# An antibody Fv against a HicB-like antitoxin

How can an antibody recognize a surface crowded with carboxylates, yet interrupted by arginines and small nonpolar patches? A charge that suits one residue may repel the next. This site on a bacterial HicB-like antitoxin domain posed that problem. Structures and binding effects alike were computed, never measured.

Target sequence: MPTIDYRYTAIFEPLEGGGYQVIVPALPEIVTAGRSLEEAREMARDAIRCALEGMAKEKVPFPKDIPKKPRTEKLRVSLKAA

Starting Fv: VH: EVQLQESGAELMKPGASVKISCKATGYTSSYLAIEWIKQRPGHSLEWIGEIEIKKGNTYYNEKVKGKVTFTADASSNTAYMQLSSLTSEDSAVYYCARFNHSNTYWGQGTTLTVSS VL: DIELTQSPATLSVTPGDSVSLSCRASQSVGKLLHWYQQKSHESPRLLIKYASKRASGIPSRFSGSGSGTDFTLSINSVETEDFGVYFCQQVYSGLRTFGGGTKLDIK

In silico complex, binder last:
Amino acid sequence: MPTIDYRYTAIFEPLEGGGYQVIVPALPEIVTAGRSLEEAREMARDAIRCALEGMAKEKVPFPKDIPKKPRTEKLRVSLKAA
Amino acid sequence: EVQLQESGAELMKPGASVKISCKATGYTSSYLAIEWIKQRPGHSLEWIGEIEIKKGNTYYNEKVKGKVTFTADASSNTAYMQLSSLTSEDSAVYYCARFNHSNTYWGQGTTLTVSS
Amino acid sequence: DIELTQSPATLSVTPGDSVSLSCRASQSVGKLLHWYQQKSHESPRLLIKYASKRASGIPSRFSGSGSGTDFTLSINSVETEDFGVYFCQQVYSGLRTFGGGTKLDIK
């Protein structure tokens, strides 16, 4: 039986105290994290697999990944002092 | 299916050292972190730390620094936890665990009794 | 360190009652909180992951809610096999902190 590889963008956000929380834009309900980047990758792979298997069982089409890499920027916002 | 098998119960004297093992089977990933948890009778679960078996990377709870040493045998997917200078405060059940997104896999627990 | 405070420490109920167990974190952990069940002389069993997601094989009478600092495990219509100790665990920081537990006893 051939295997089919699916590719999804994952964003790894650093946590205070170490490790990363994972965001998968095409699968936004995924909540997972790891205490190192390597662990966070493994957690993300397992979470994506679990989500896709659930969709396949319910015969729901898999979402397409986002077309482009997200951009990050620091924005300065000024507030008036009270 | 991942299964974790720990070594058997230990009865030890104060001041001795003991080494507890945790063998993982059913493992298929290149990344395998084994985490260790202590539970004293009537107490909560206390996280001790982890070892990633393939690379040997370790991370310890600062509260157990100097008490605990992790090692691993990558060829047998076995993690070891050594406890040194045993006291009655070390009497507990020690679990190994693997935390994954879909589930957490636990060893059966190793009971350590330290009695004078 | 993130501290998890579970309340009550002990909860005595009759089978068929519905109960709620509380876990409060000393700082926000988002949804990165798990619930475990531990019966006497057994390893813990994962019940609820990431605040609200039931683990595989967990009966629907178990549910979880909350985010940030306040979390609840609910058991609708307690059964005799549900008696034991329940622990919360935060997985937000690198240290895996567990709560002190709530013992669910038969009345």

Numbering runs sequentially along each chain, not by an antibody scheme. Antibody residues are marked heavy or light; all others belong to the target. Each trial was made from, and compared with, the best design so far.

Trial 1. Heavy Y59E, heavy F99R and light R96K were made together. Heavy Y59 had grazed R35 and heavy F99 had grazed M43, while light R96 lay against R35 and formed a salt bridge with E39. The predicted effect was weaker binding, and the edits were dropped. No reliable pose emerged, leaving the cause unassigned.

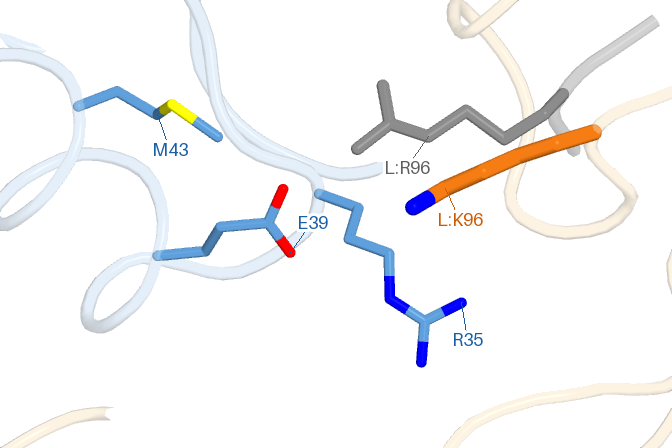
Light R96K near target R35, E39 and M43, with the old side chain gray, the new one orange and target residues blue. Each close-up shows one of several predicted models, with close polar atoms joined by dashes; the discussion ignores those that don't recur across predictions.

Trial 2. Heavy S30T added a methyl group to a CDR-H1 residue with no lasting target contact. According to the prediction, the antibody held the target no better or worse, so serine stayed. Threonine also made no steady contact, which probably explained the indifference.

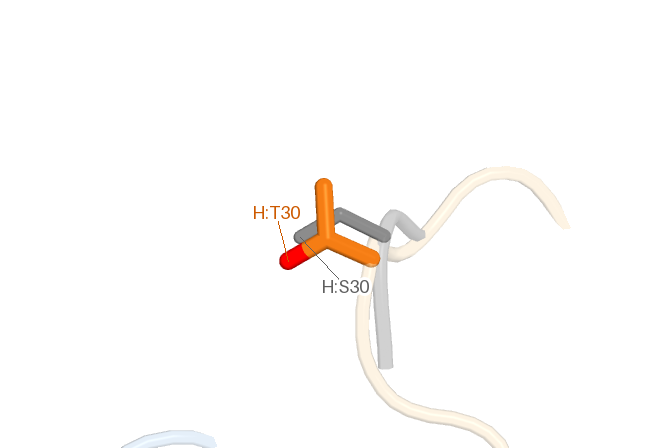
Heavy S30T, with no target residue close enough to draw.

Trial 3. Heavy Y31W enlarged a ring that rested on the helical residues E38, E39 and E42 and hydrogen-bonded to E39. The computed verdict was neutral, and tyrosine remained. Tryptophan covered the same glutamates without the hydrogen bond, suggesting that the ring's broad face mattered more than its hydroxyl.

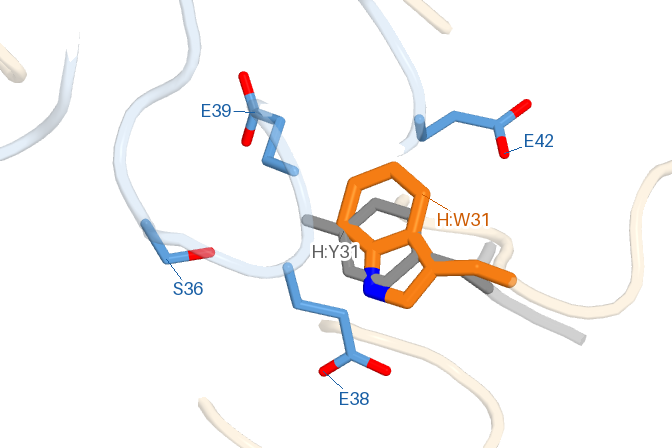
Heavy Y31W beside target S36, E38, E39 and E42.

Trial 4. Heavy S29G removed a CDR-H1 side chain that hydrogen-bonded to E42. Predicted binding became neither stronger nor weaker, and the edit was left behind. Glycine lost the contact, while heavy N100 gained a hydrogen bond to D46. The serine's bond may have been minor, or its loss compensated.

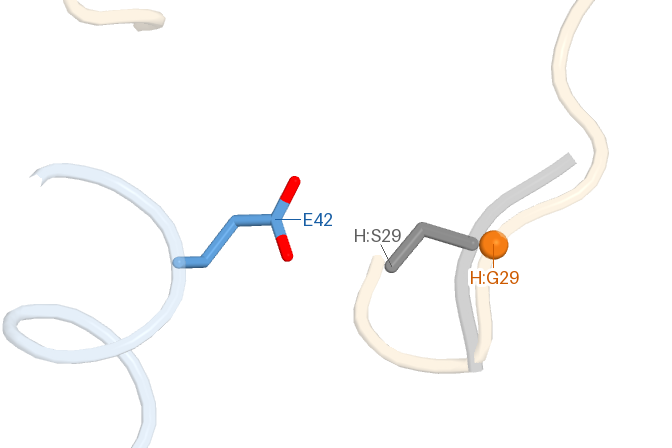
Heavy S29G near target E42.

Trial 5. Light G30R placed a long cation in CDR-L1, where glycine had made no steady contact. The prediction made the antibody better at holding the target, and this became the best design so far. Arginine formed a salt bridge with E13, lay along L15 and hydrogen-bonded to Q21, although heavy W47 lost contact with R35. A charged tip on a nonpolar stem apparently suited these mixed strand residues.

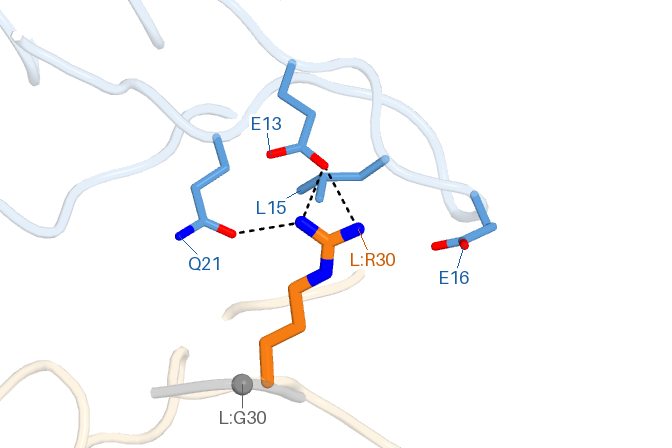
Light G30R with target E13, L15, E16 and Q21.

Trial 6. Heavy N100D turned a CDR-H3 amide resting against D46 into a carboxylate. The edit was computed to destabilize binding and was discarded. The aspartate sat near the like charge of D46, and heavy H101 lost its packing on M43. Repulsion probably unsettled the loop.

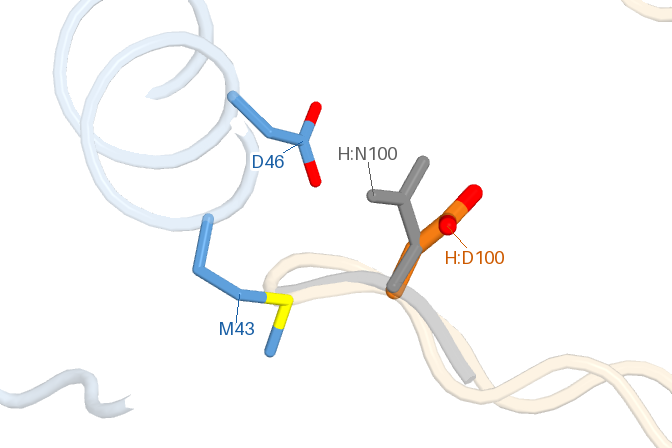
Heavy N100D near target M43 and D46.

Trial 7. Heavy Y31H, light Y50S and light Y92V replaced tyrosines across the interface. Heavy Y31 had covered E38, E39 and E42; light Y50 had lain on V31 and T32, hydrogen-bonding to the latter; light Y92 had touched L15. The predicted effect was much weaker binding, and none of the edits was kept. The complex could not be placed with confidence. Lost aromatic surface was a plausible cause, but no single edit could be blamed.

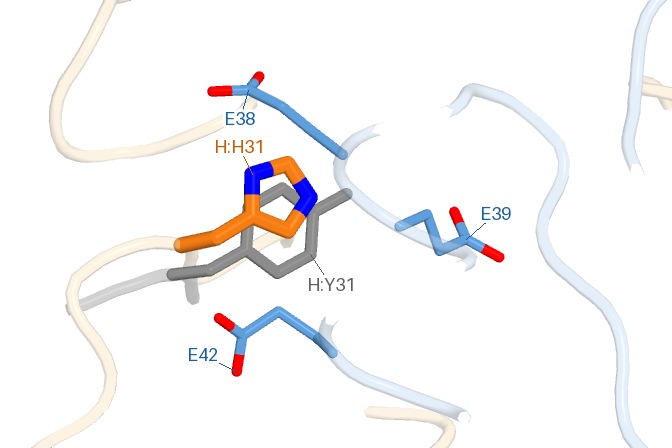
Heavy Y31H beside target E38, E39 and E42.

Trial 8. Heavy E50Q neutralized a CDR-H2 carboxylate that paired with R35 but also lay near the like charge of E39. The antibody was predicted to hold the target far less well, so glutamate stayed. No dependable pose was found. Since glutamine is nearly the same size, the salt bridge was probably worth much more than any repulsion from E39.

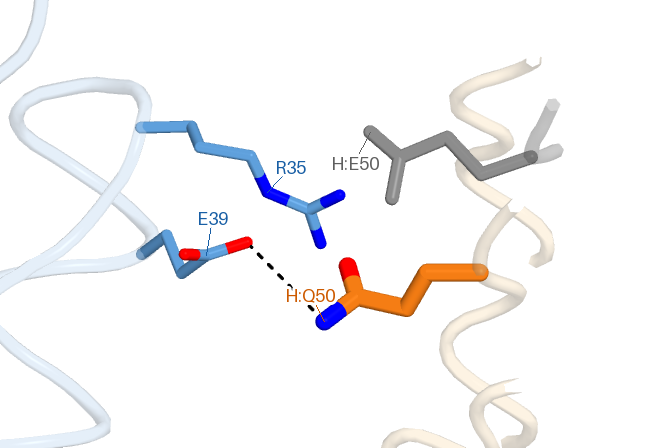
Heavy E50Q near target R35 and E39.

Trial 9. Light R96F replaced the CDR-L3 arginine that bridged to E39 while pressing against the similarly charged R35. The computed verdict was destabilizing, and the edit was not adopted here. Phenylalanine still packed on R35 but could not pair with E39. In this setting, that loss seemed to outweigh the relief of repulsion.

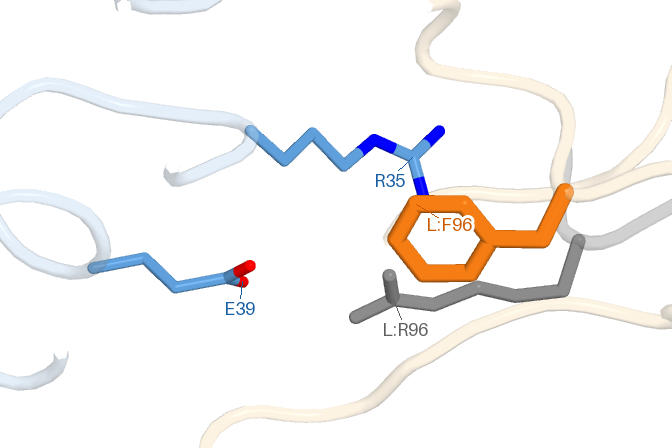
Light R96F with target R35 and E39.

Trial 10. Heavy S29A, light Y92S and light R96Y altered residues that had, respectively, hydrogen-bonded to E42, touched L15, and met both R35 and E39. Binding was expected to weaken, and the set was dropped. Without a trustworthy pose, the contacts offered no explanation.

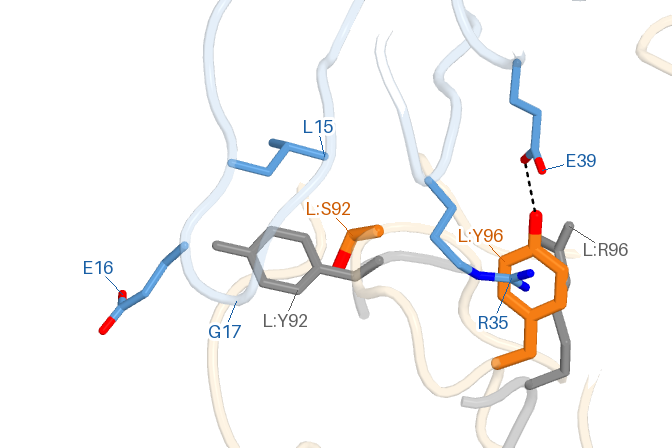
Light R96Y and light Y92S near target L15, E16, G17, R35 and E39.

Trial 11. Heavy E35D and heavy S102R were combined with light R96F. Heavy E35 had paired with R35 close to E39, heavy S102 had hydrogen-bonded to D46, and light R96 had packed on R35 and bridged to E39. The prediction was a better hold on the target, and all three edits were carried forward.

Heavy D35 kept its salt bridge without crowding E39, and light F96 packed on R35. Heavy R102 retained a backbone hydrogen bond to D46, lay across D46 and C50, and paired with D46 and E53 despite nearby R49. Heavy H101 lost a hydrogen bond to the V31 backbone. Because light R96F alone had been unfavorable, the heavy edits probably supplied the gain or changed its context, but their shares were unresolved.

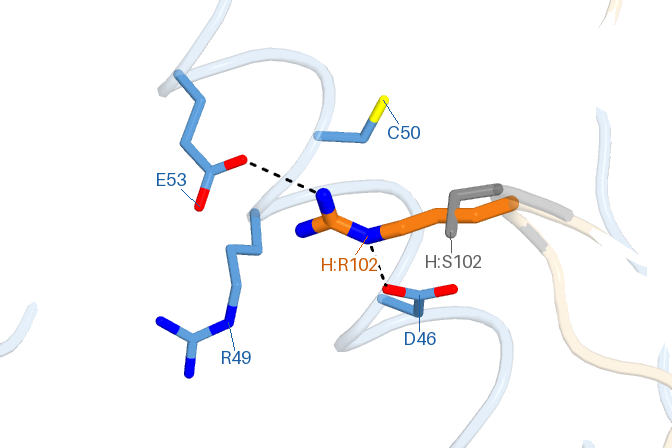
Heavy S102R with target D46, R49, C50 and E53.

Trial 12. Light L32M exchanged a branched CDR-L1 side chain resting on A33 for a longer, flexible one. The edit was computed to destabilize binding, and leucine was retained. Methionine touched L15 instead, light Y92 reached G17, and light Y50 shifted its hydrogen bond from T32 to the A33 backbone. The rearranged contacts apparently fitted less well.

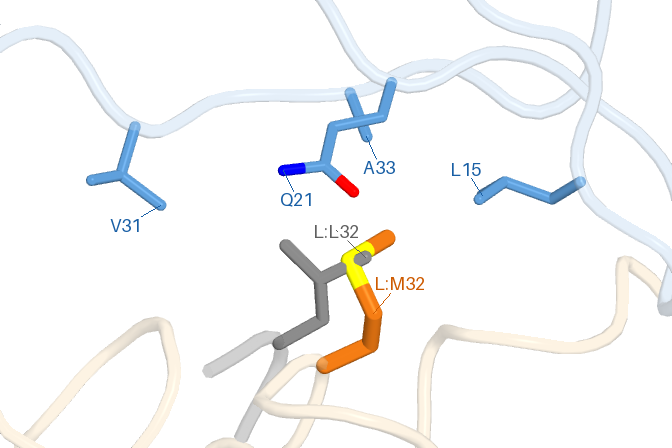
Light L32M among target L15, Q21, V31 and A33.

Trial 13. Light Y50L removed the CDR-L2 phenol that lay on V31 and T32 and hydrogen-bonded to T32. The modelled effect was a large loss of binding, so tyrosine stayed. No convincing pose remained. As with the serine in trial 7, the absence of both ring and phenolic hydroxyl may have been responsible.

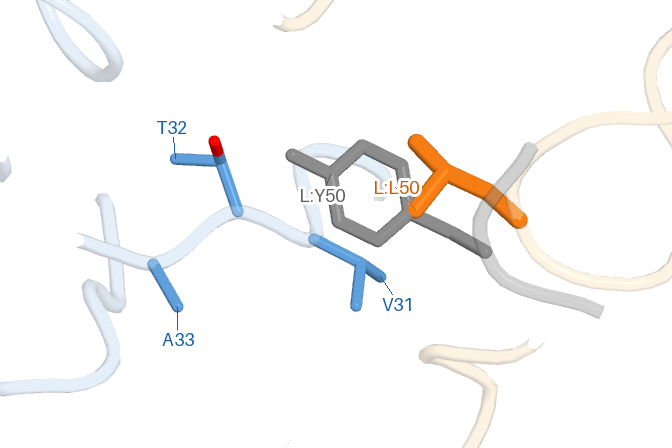
Light Y50L near target V31, T32 and A33.

Trial 14. Heavy Y31M, heavy R102Y and light R30I were made together. Heavy Y31 had covered E38, E39 and E42, heavy R102 had paired with D46 and E53, and light R30 had engaged E13 and Q21. The predicted hold was worse, and the edits were discarded. Heavy M31 missed E42, heavy Y102 kept packing on D46 and C50 and hydrogen-bonded to the D46 backbone, and light I30 merely touched Q21. The lost salt bridges were a likely cost, though not an isolated one.

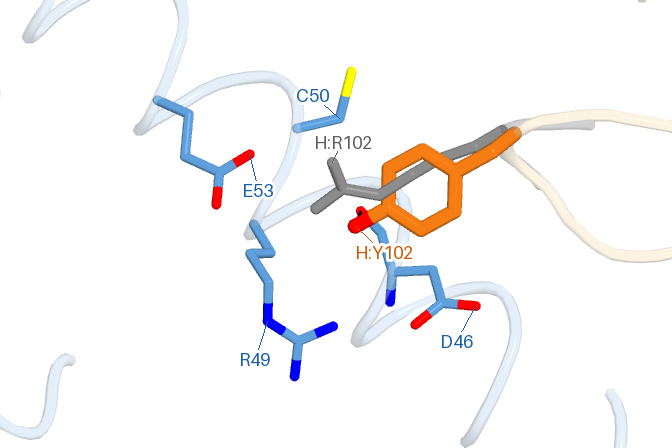
Heavy R102Y with target D46, R49, C50 and E53.

Trial 15. Light G94T added a side chain in CDR-L3, where glycine only brushed R35. The computed verdict was stabilizing, and the edit entered the best design so far. Threonine packed against G18 and R35 and formed a backbone-to-backbone hydrogen bond with G17, which light Y92 now also touched. The target's glycines probably allowed this close approach.

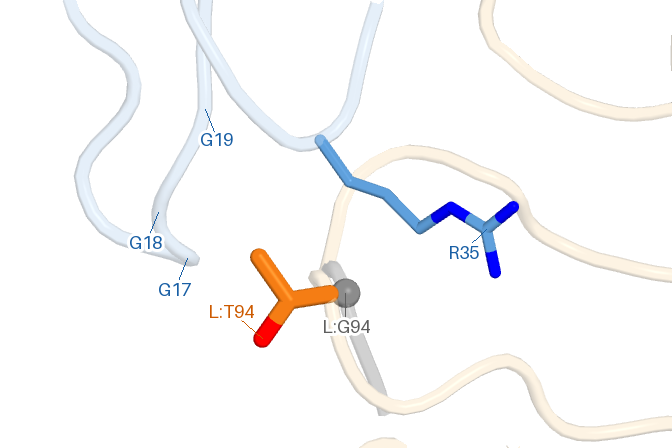
Light G94T beside target G17, G18, G19 and R35.

Trial 16. Heavy S30T was tried again in the altered antibody, where the serine still lacked a steady contact. Predicted binding was essentially unchanged, and serine remained. Threonine again found no partner, consistent with a position outside the interface.

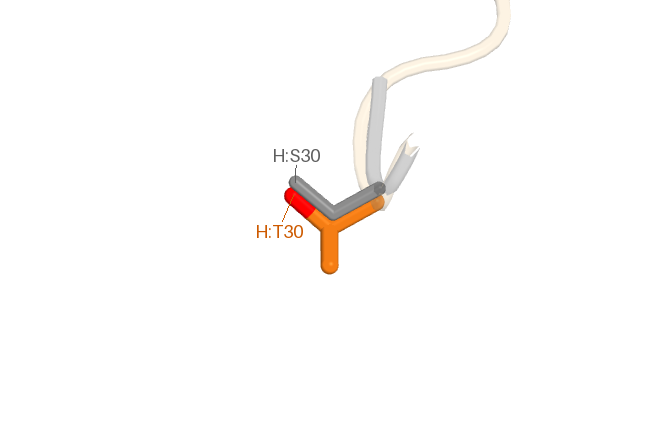
Heavy S30T, with no target residue within drawing range.

Trial 17. Light L32F put a ring in place of the leucine on A33. According to the prediction, the antibody held the target less well, and the edit was dropped. Phenylalanine touched L15, Q21 and A33, but light R30 lost its contacts with L15 and Q21. Like methionine, it seemed to reach farther at a neighbor's expense.

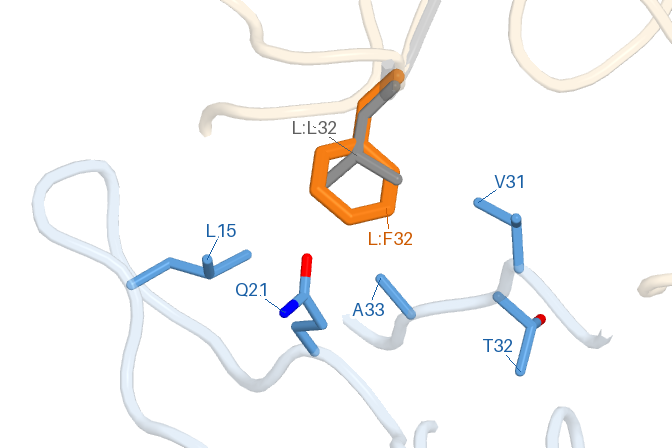
Light L32F among target L15, Q21, V31, T32 and A33.

Trial 18. Heavy Y31E substituted a carboxylate for the ring covering E38, E39 and E42. Binding was computed to be destabilized, so tyrosine was kept. Glutamate only skimmed E42, heavy E50 lost its packing on R35, and heavy H101 and heavy R102 lost their backbone hydrogen bonds to D46. Lost coverage and an acid facing acids probably loosened the fit.

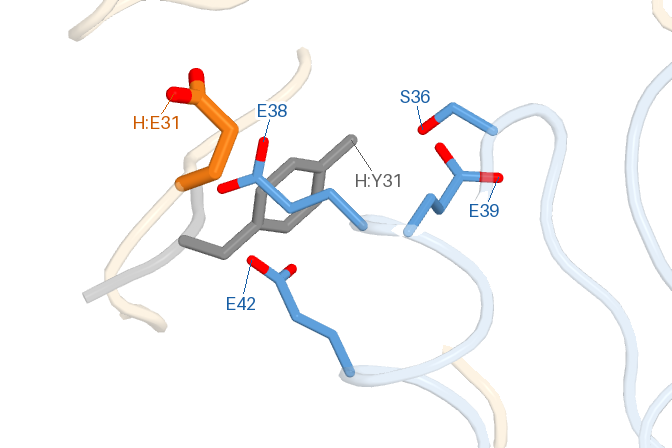
Heavy Y31E near target S36, E38, E39 and E42.

The best design overall came from trial 15 and carried heavy E35D and S102R with light G30R, G94T and R96F. It was predicted to bind far better than the start, with moderate confidence in the modelled interface.

Final Fv: VH: EVQLQESGAELMKPGASVKISCKATGYTSSYLAIDWIKQRPGHSLEWIGEIEIKKGNTYYNEKVKGKVTFTADASSNTAYMQLSSLTSEDSAVYYCARFNHRNTYWGQGTTLTVSS VL: DIELTQSPATLSVTPGDSVSLSCRASQSVRKLLHWYQQKSHESPRLLIKYASKRASGIPSRFSGSGSGTDFTLSINSVETEDFGVYFCQQVYSTLFTFGGGTKLDIK

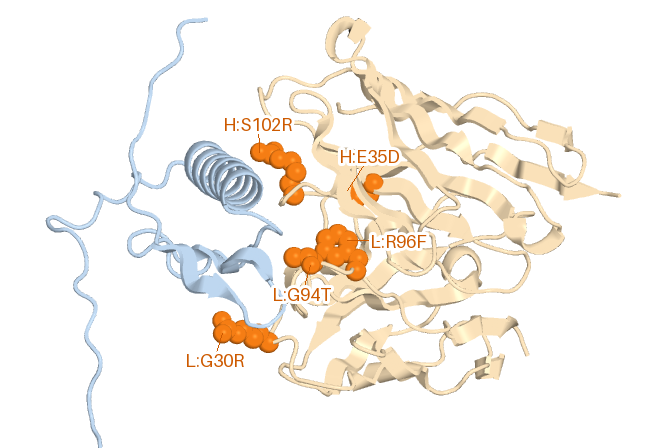
The final complex, with the target pale blue, the antibody pale orange and side chains that differ from the start as orange spheres.

The predictions favored charges matched to their immediate neighbors. Target R35 took carboxylates at heavy 50 and heavy 35, while arginine at light 30 reached E13. The best design also had arginine at heavy 102 facing D46 and E53, and phenylalanine at light 96, though these were favorable only as a set with heavy E35D. Heavy H101, never varied, sat among T32, M43, D46 and A47.

Elsewhere they favored shape: a large aromatic ring at heavy 31, tyrosine at light 50 over V31 and T32, leucine at light 32 on A33, and threonine at light 94 beside G17 and G18. They disfavored acids at heavy 31 or heavy 100, neutralizing heavy E50, stripping the ring from light Y50, and longer side chains at light 32.